Side-chain changes in a nanobody against a HEAT repeat protein

The target is a HEAT repeat domain-containing protein from Eubacteriales, possibly a single domain of it: MGVSLKKIEKWEQKRKEKKLLSVLLNNGNDEIRIHAIRALASFDSLDVINSLVNLLRDRNPEIRLAAVETLGKIGSGKAVEFVKFMVEKESDEKVKEAAKNALAAIKEKAKQEESA

The starting nanobody (VHH) is: QLQLQESGPGLVKPSETLSLTCTVSGGSIKNFLLAWGWIRQPPGKGLEWIGHIFATGMTKYNPSLENRVTISVDTSKNQFSLKLSSVTAADTAVYYCARLAFTDDGSPHLYIDYRGQGTLVTVSS

Here is the predicted structure of the unmutated complex.
């Protein structure tokens, strides 16, 4: 039973958080998982943040890349220390650059929320 | 209901390593946004944060102790531990294990939301 990219788009539009999170945990296809990761950018629940932080340790650098970029888009201050740790430890140069960009985006969003 | 229980020797000789384990029951240490920490209170003094670890393996230590401290987590046993090397009488204290959590307000700071009962460790010849 496969999960299609069209299903992921529909679940994003319908805000089916649990279905998207299940793809991250249960799907064996990393390309499909990447699309689900990116679909979570408009969600900011602790379950979403926790799942994305876990994926910062994935063996596949493309999964790590998608996760850190998505955390940057969400902008939650709860991810700051985990992304900083990733910048220090990450060996893949493309992923490390994305982690630096995500960290800057998170810090910028935190400044905007303080001035509101 | 979540419970934290410290265990380990109550007496440690100077220059040796203090070793404590915290067993977590009624909850899992797998949530990557929770930190598991150690704090201590020397006789007549305030609480001193020693350090903490996330399930990711990421640690943060009190700079005054970091050269002597190792905190580790064993998710299979639902436990985390403290090792403090080269102890002296100044390390005599009540030691507490704790769960630390983020507030709901977007703050990046952690606070203690559960704490063990504490265990006295005396460093003495």
């Amino acid at each position: 039973m496969g999960v299609s990219l069209k299903k992921i788009e529909k679940w994003e539009q319908k805000r089916k958080e649990k279905k998207l999170l299940s793809v991250l945990l249960n799907n064996g296809n990393d390309e499909i998982r990447i699309h689900a990761i990116r679909a979570l950018a408009s969600f900011d629940s602790l379950d979403v943040i926790n799942s994305l932080v876990n994926l910062l340790r994935d063996r596949n650098p493309e999964i790590r890349l998608a996760a850190v970029e998505t955390l940057g888009k969400i902008g939650s201050g709860k991810a700051v220390e985990f992304v900083k740790f990733m910048v220090e430890k990450e060996s893949d140069e493309k992923v490390k650059e994305a982690a630096k960009n995500a960290l800057a985006a998170i810090k910028e969003k935190a400044k905007q929320e303080e001035s509101a | 209901q979540l419970q934290l229980q410290e265990s380990g020797p109550g007496l440690v000789k100077p220059s040796e390593t203090l070793s404590l384990t915290c067993t977590v029951s009624g909850g899992s240490i797998k949530n990557f946004l929770l930190a598991w920490g150690w704090i201590r209170q020397p006789p007549g003094k305030g609480l001193e944060w020693i350090g903490h670890i996330f399930a990711t393996g990421m640690t943060k230590y009190n700079p005054s102790l970091e050269n002597r401290v190792t905190i580790s987590v064993d998710t299979s046993k639902n436990q985390f531990s403290l090792k403090l090397s080269s102890v002296t009488a100044a390390d005599t204290a009540v030691y507490y294990c704790a769960r630390l959590a983020f507030t709901d307000d977007g703050s990046p700071h952690l606070y203690i939301d559960y704490r063990g009962q504490g265990t006295l460790v005396t460093v003495s010849s």

The site is mostly helical, spanning target residues from L46 to R57 and from S76 to F85, plus E113. The binder meets it with F32 and L33 in CDR1, F54, T56 and M58 in CDR2, and F102 in CDR3. Numbering runs sequentially along each chain and follows no antibody scheme. Every structure and binding outcome here comes from computation, not experiment.

Step 1. The binder mutations F102Y and P108Q come together: F102 rests against target K78 and F82, while P108 grazes target G77. Computed binding goes down, and the starting design stays. The variant has no reliable pose, and neither mutation can be blamed alone.

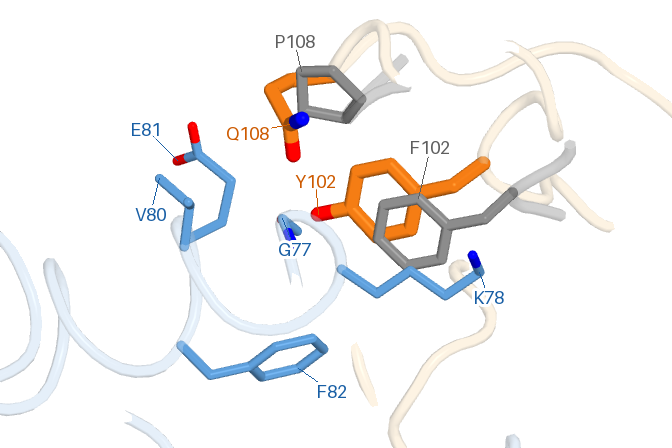
F102Y and P108Q near target G77, K78 and F82, with old side chains gray, new ones orange and target residues blue. Here and below, any dashes link polar atoms that lie close in one sampled model; the text follows the consensus of the predictions, so the two can differ.

Step 2. N31Q lengthens a CDR1 amide that only brushes target N50. This sends computed binding down, so N31 stays. No dependable pose emerges, and the original light contact does not explain the loss.

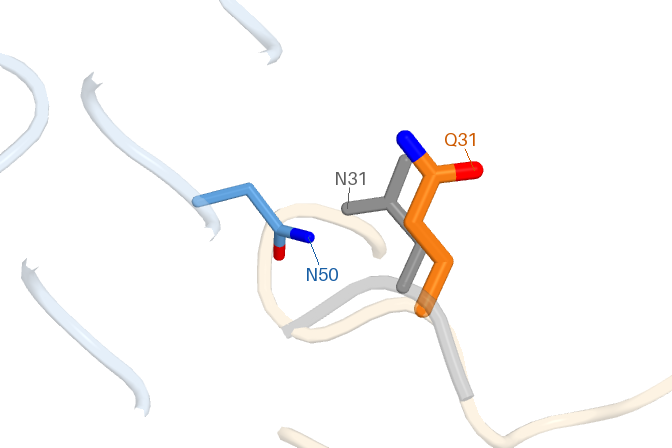
N31Q beside target N50.

Step 3. L33T replaces a leucine nestled among target L46, I49, N50 and F82. Computed binding goes down, and leucine is retained. The new pose is uncertain, but a shorter, polar threonine probably covers this largely hydrophobic patch poorly.

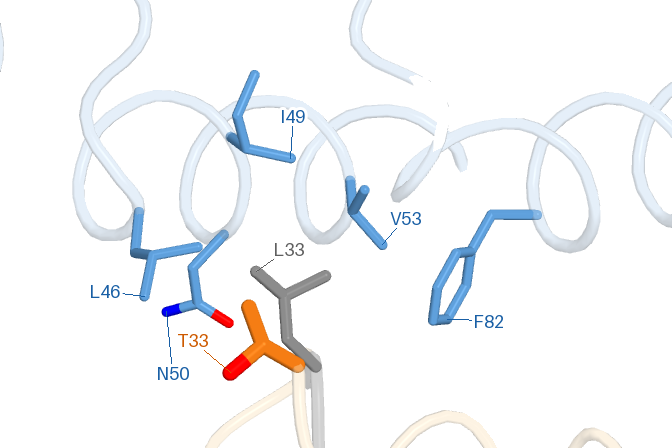
L33T laid onto the earlier pose, among target L46, I49, N50 and F82.

Step 4. M58I is paired with G106S in CDR3. M58 lies against target E81, F82 and F85, and G106 hardly reaches target K78. Computed binding goes up, making this the best design so far. I58 keeps the contacts with both phenylalanines, while S106 hydrogen-bonds to target E113 and, backbone to backbone, to target G77. A less flexible hydrophobic side chain, the new bonds, or both could be responsible.

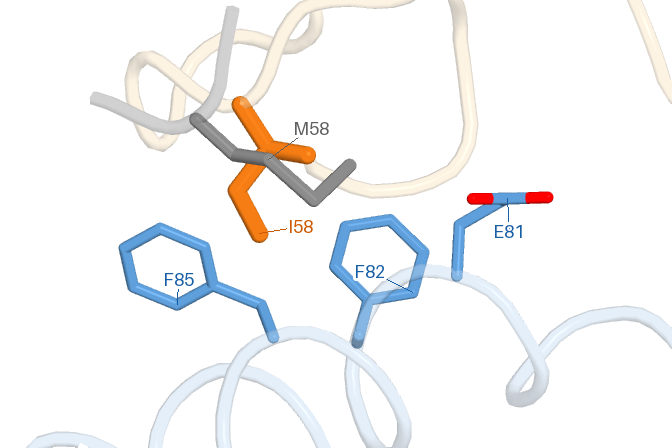
M58I beside target E81, F82 and F85.

Step 5. L33G removes the side chain touching target L46, I49, N50 and F82, and T56M lengthens another that touches F82. Computed binding goes down sharply, and both are discarded. There is no trustworthy pose. Emptying the hydrophobic patch is a plausible cause, though the methionine may contribute.

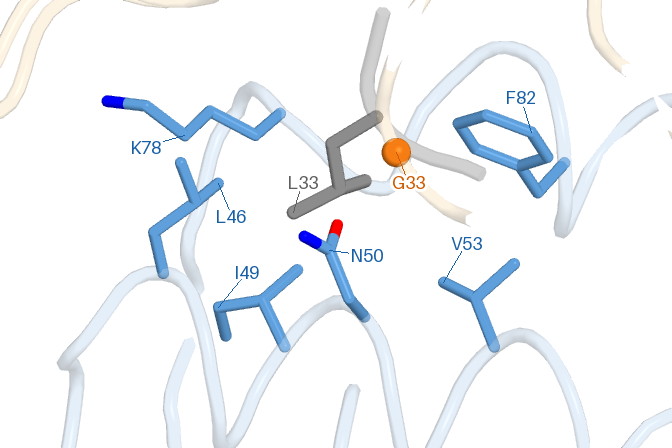
L33G among target L46, I49, N50 and F82.

Step 6. F54N puts a small amide in place of the ring resting on target F82. The result is a steep drop in computed binding, so F54 stays. The variant cannot be placed with confidence, but asparagine probably offers too little nonpolar surface to an aromatic neighbor.

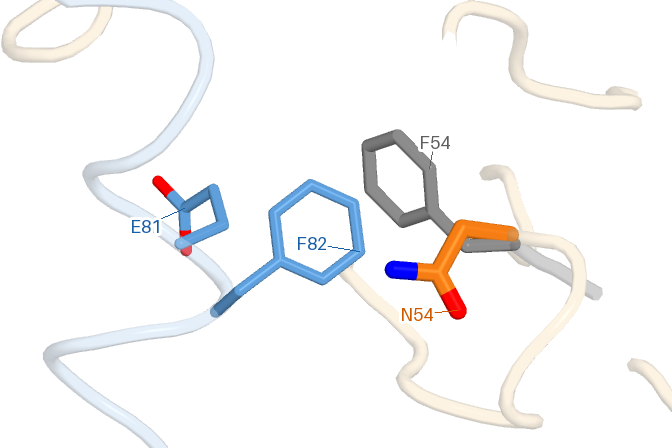
F54N laid onto the earlier pose, beside target E81 and F82.

Step 7. F32Y adds a hydroxyl to a ring that contacts target N50, V53, N54 and R57. Computed binding goes down, and the mutation is dropped. Y32 keeps the backbone hydrogen bond to N50 and adds hydrogen bonds to N54 and R57, but loses packing against V53 and R57. Surface hydrogen bonds compete with water, so they may not repay the lost packing.

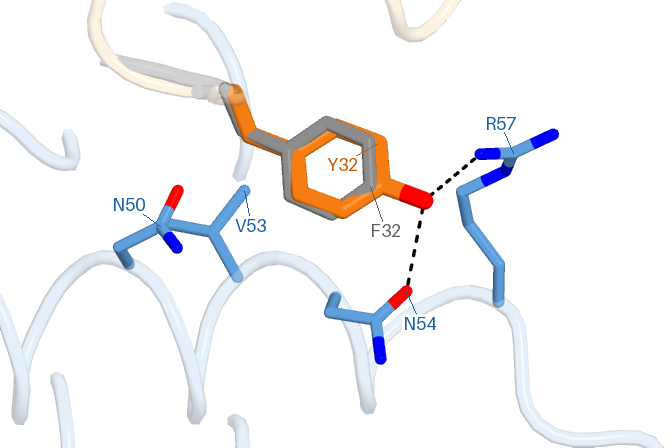
F32Y with target N50, V53, N54 and R57.

Step 8. F54I exchanges the ring against target F82 for a branched aliphatic side chain. Computed binding goes far down, leaving F54 in place. No convincing pose is found. Since both asparagine and isoleucine lose here, the size or flat shape of the ring probably matters beyond simple hydrophobicity.

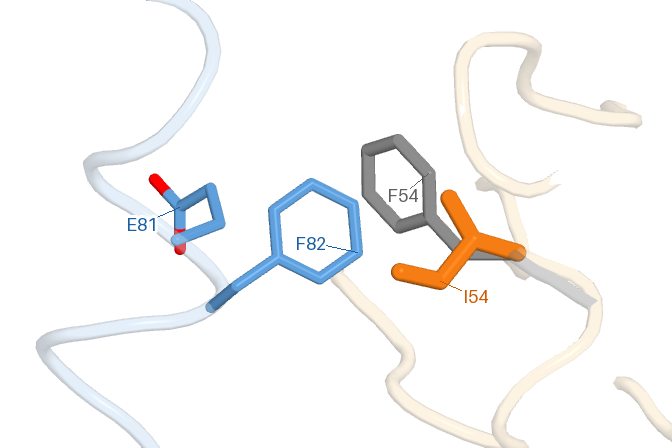
F54I laid onto the earlier pose, next to target E81 and F82.

Step 9. P108S replaces a CDR3 proline that now sits against target G77 and V80. Computed binding goes up, and serine is carried forward. S108 contacts target G77 and K78 and hydrogen-bonds to their backbone, although binder S106 loses its bonds to target G77 and E113. Serine can donate hydrogen bonds where proline cannot, which may explain the gain.

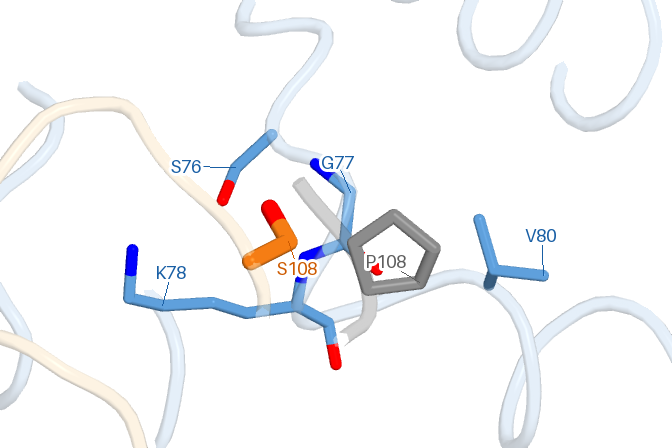
P108S with target S76, G77, K78 and V80.

Step 10. F32L substitutes leucine for the ring now touching target N50, N54 and R57. With computed binding going up, this becomes the best design so far. L32 keeps the backbone bond to N50 and trades contact with R57 for target V53. Elsewhere, binder T103 gains a backbone hydrogen bond to target K78, and S106 regains its bond to target E113. Leucine may fit better beside the valine.

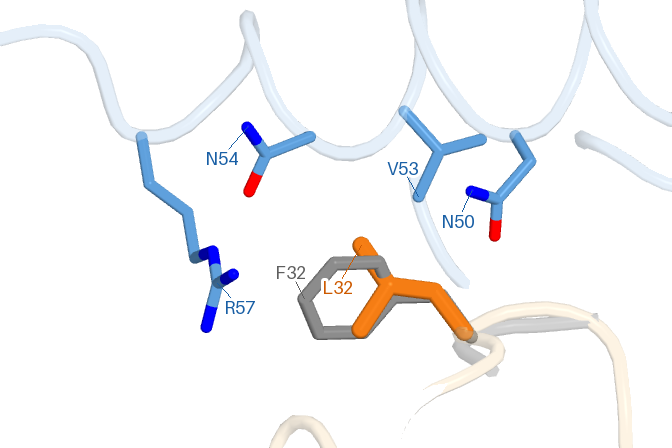
F32L with target N50, V53, N54 and R57.

Step 11. T103F places a large ring on the CDR3 residue whose backbone bonds to target K78. Computed binding goes down heavily, so threonine remains. F103 finds no lasting target contact, binder S106 loses its bond to target E113, and binder D105 approaches the like-charged target D44. The loop probably rearranges unfavorably, despite a new backbone bond between D105 and target G77.

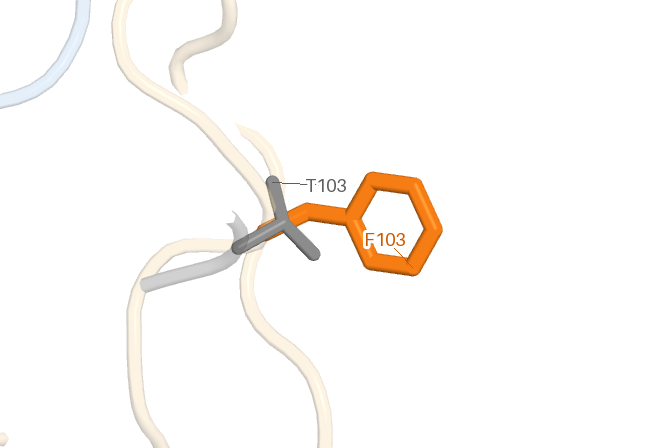
T103F, with no target residue near enough to draw.

Step 12. L33Y enlarges the residue among target L46, I49, N50 and F82, while S108D adds a charge where serine touches target G77. The pair takes computed binding far down and is set aside. The pose is unresolved. Crowding by tyrosine or an aspartate close to backbone carbonyls could each be costly.

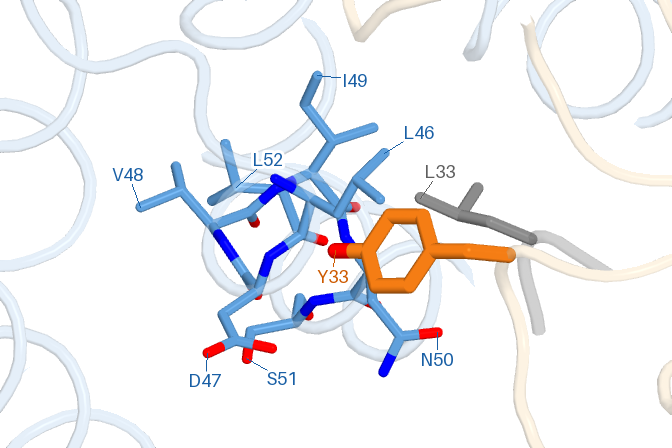
L33Y laid onto the earlier pose, near target L46, I49 and N50.

Step 13. S108L makes the small polar residue against target G77 larger and hydrophobic. Computed binding goes down, and serine stays. L108 reaches target V80 and A110 instead, and binder T103 loses its backbone bond to target K78. The extra bulk may shift the loop.

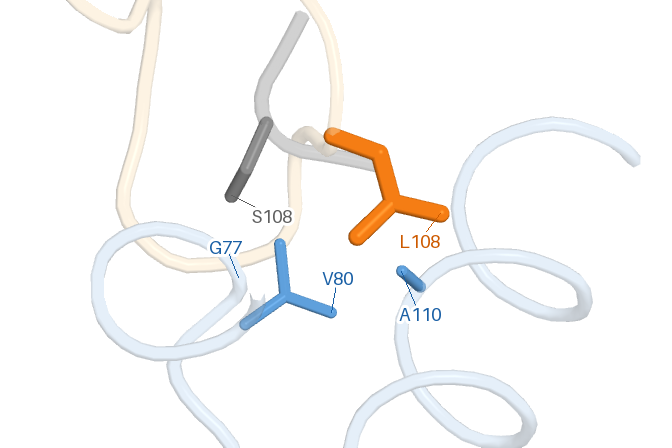
S108L with target G77, V80 and A110, the old binder laid onto the new pose.

Step 14. L33I and F102W come together: L33 contacts target L46, I49, N50 and F82, and F102 leans on target K78. Computed binding goes up, and both join the best design so far. I33 keeps leucine's contacts, adds target V53 and forms a backbone hydrogen bond to N50, while W102 stays on K78. Binder L32 stops packing against N50, and T103 and S106 lose their hydrogen bonds to the target. A closer fit at 33 or a broader ring at 102 may outweigh those losses, but the two effects cannot be separated.

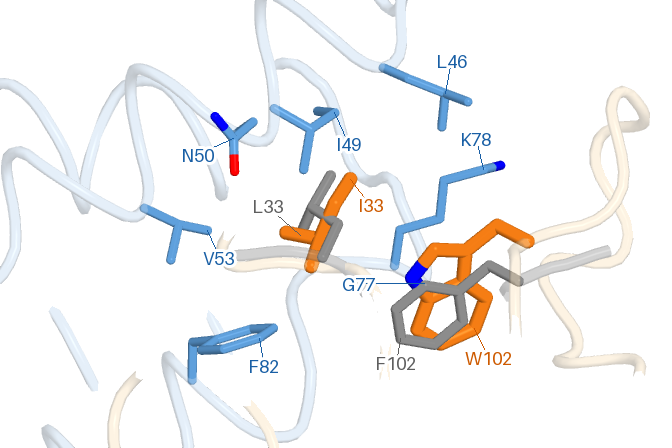
L33I and F102W with target L46, I49, N50, V53, K78 and F82.

Step 15. N31S shortens the residue that lightly touches target N50. Computed binding goes down a long way, so asparagine is kept. S31 actually gains a hydrogen bond to N50, and the contacts leave the result unexplained.

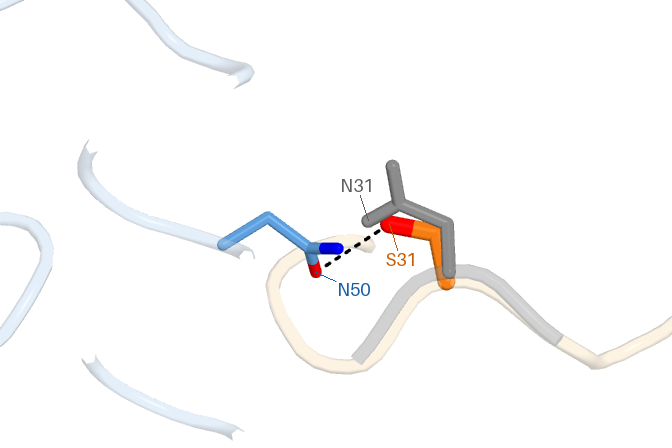
N31S beside target N50.

Step 16. I58L moves the branch point of the side chain lying on target F82 and F85. Computed binding goes down, and isoleucine remains. L58 keeps both contacts, and it and binder K60 now press against target E81. Binder F54 loses contact with E81, and I33 loses its backbone bond to target N50, suggesting that the changed shape unsettles other parts of the interface.

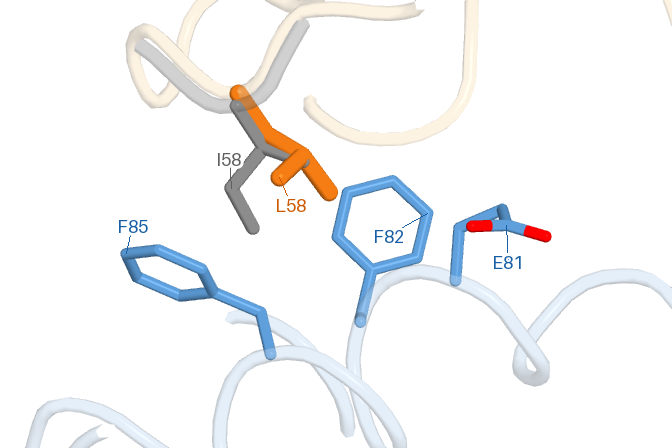
I58L with target E81, F82 and F85.

The best design overall comes from step 14. It carries F32L, L33I, M58I, F102W, G106S and P108S, with a confidently predicted interface and computed binding far above the start: QLQLQESGPGLVKPSETLSLTCTVSGGSIKNLILAWGWIRQPPGKGLEWIGHIFATGITKYNPSLENRVTISVDTSKNQFSLKLSSVTAADTAVYYCARLAWTDDSSSHLYIDYRGQGTLVTVSS

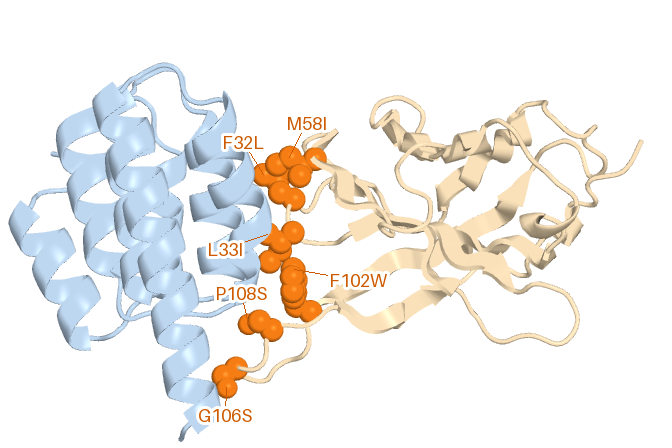
The final complex, with the target pale blue, the binder pale orange and side chains that differ from the start as orange spheres.

Against this target, the predictions favor hydrophobic cover around target F82, supplied by binder I33, F54 and I58 with T56 alongside. They favor a medium-sized aliphatic side chain at binder position 33, phenylalanine at 54, isoleucine over leucine at 58, and leucine over the rings tried at 32. The backbones of 32 and 33 hydrogen-bond to target N50, and binder K60 forms a salt bridge with target E81.

Around target G77 and K78, the predictions favor a small hydrogen-bond donor, serine, at binder 108, while binder D105 adds a backbone bond to K78. W102 and S106 are compatible with high computed binding, though neither is tested alone. The changes to avoid, as predicted, are replacing binder N31 with glutamine or serine, losing the ring at 54, adding bulk at 103 or 108, and making 33 polar or, less certainly, tiny or aromatic.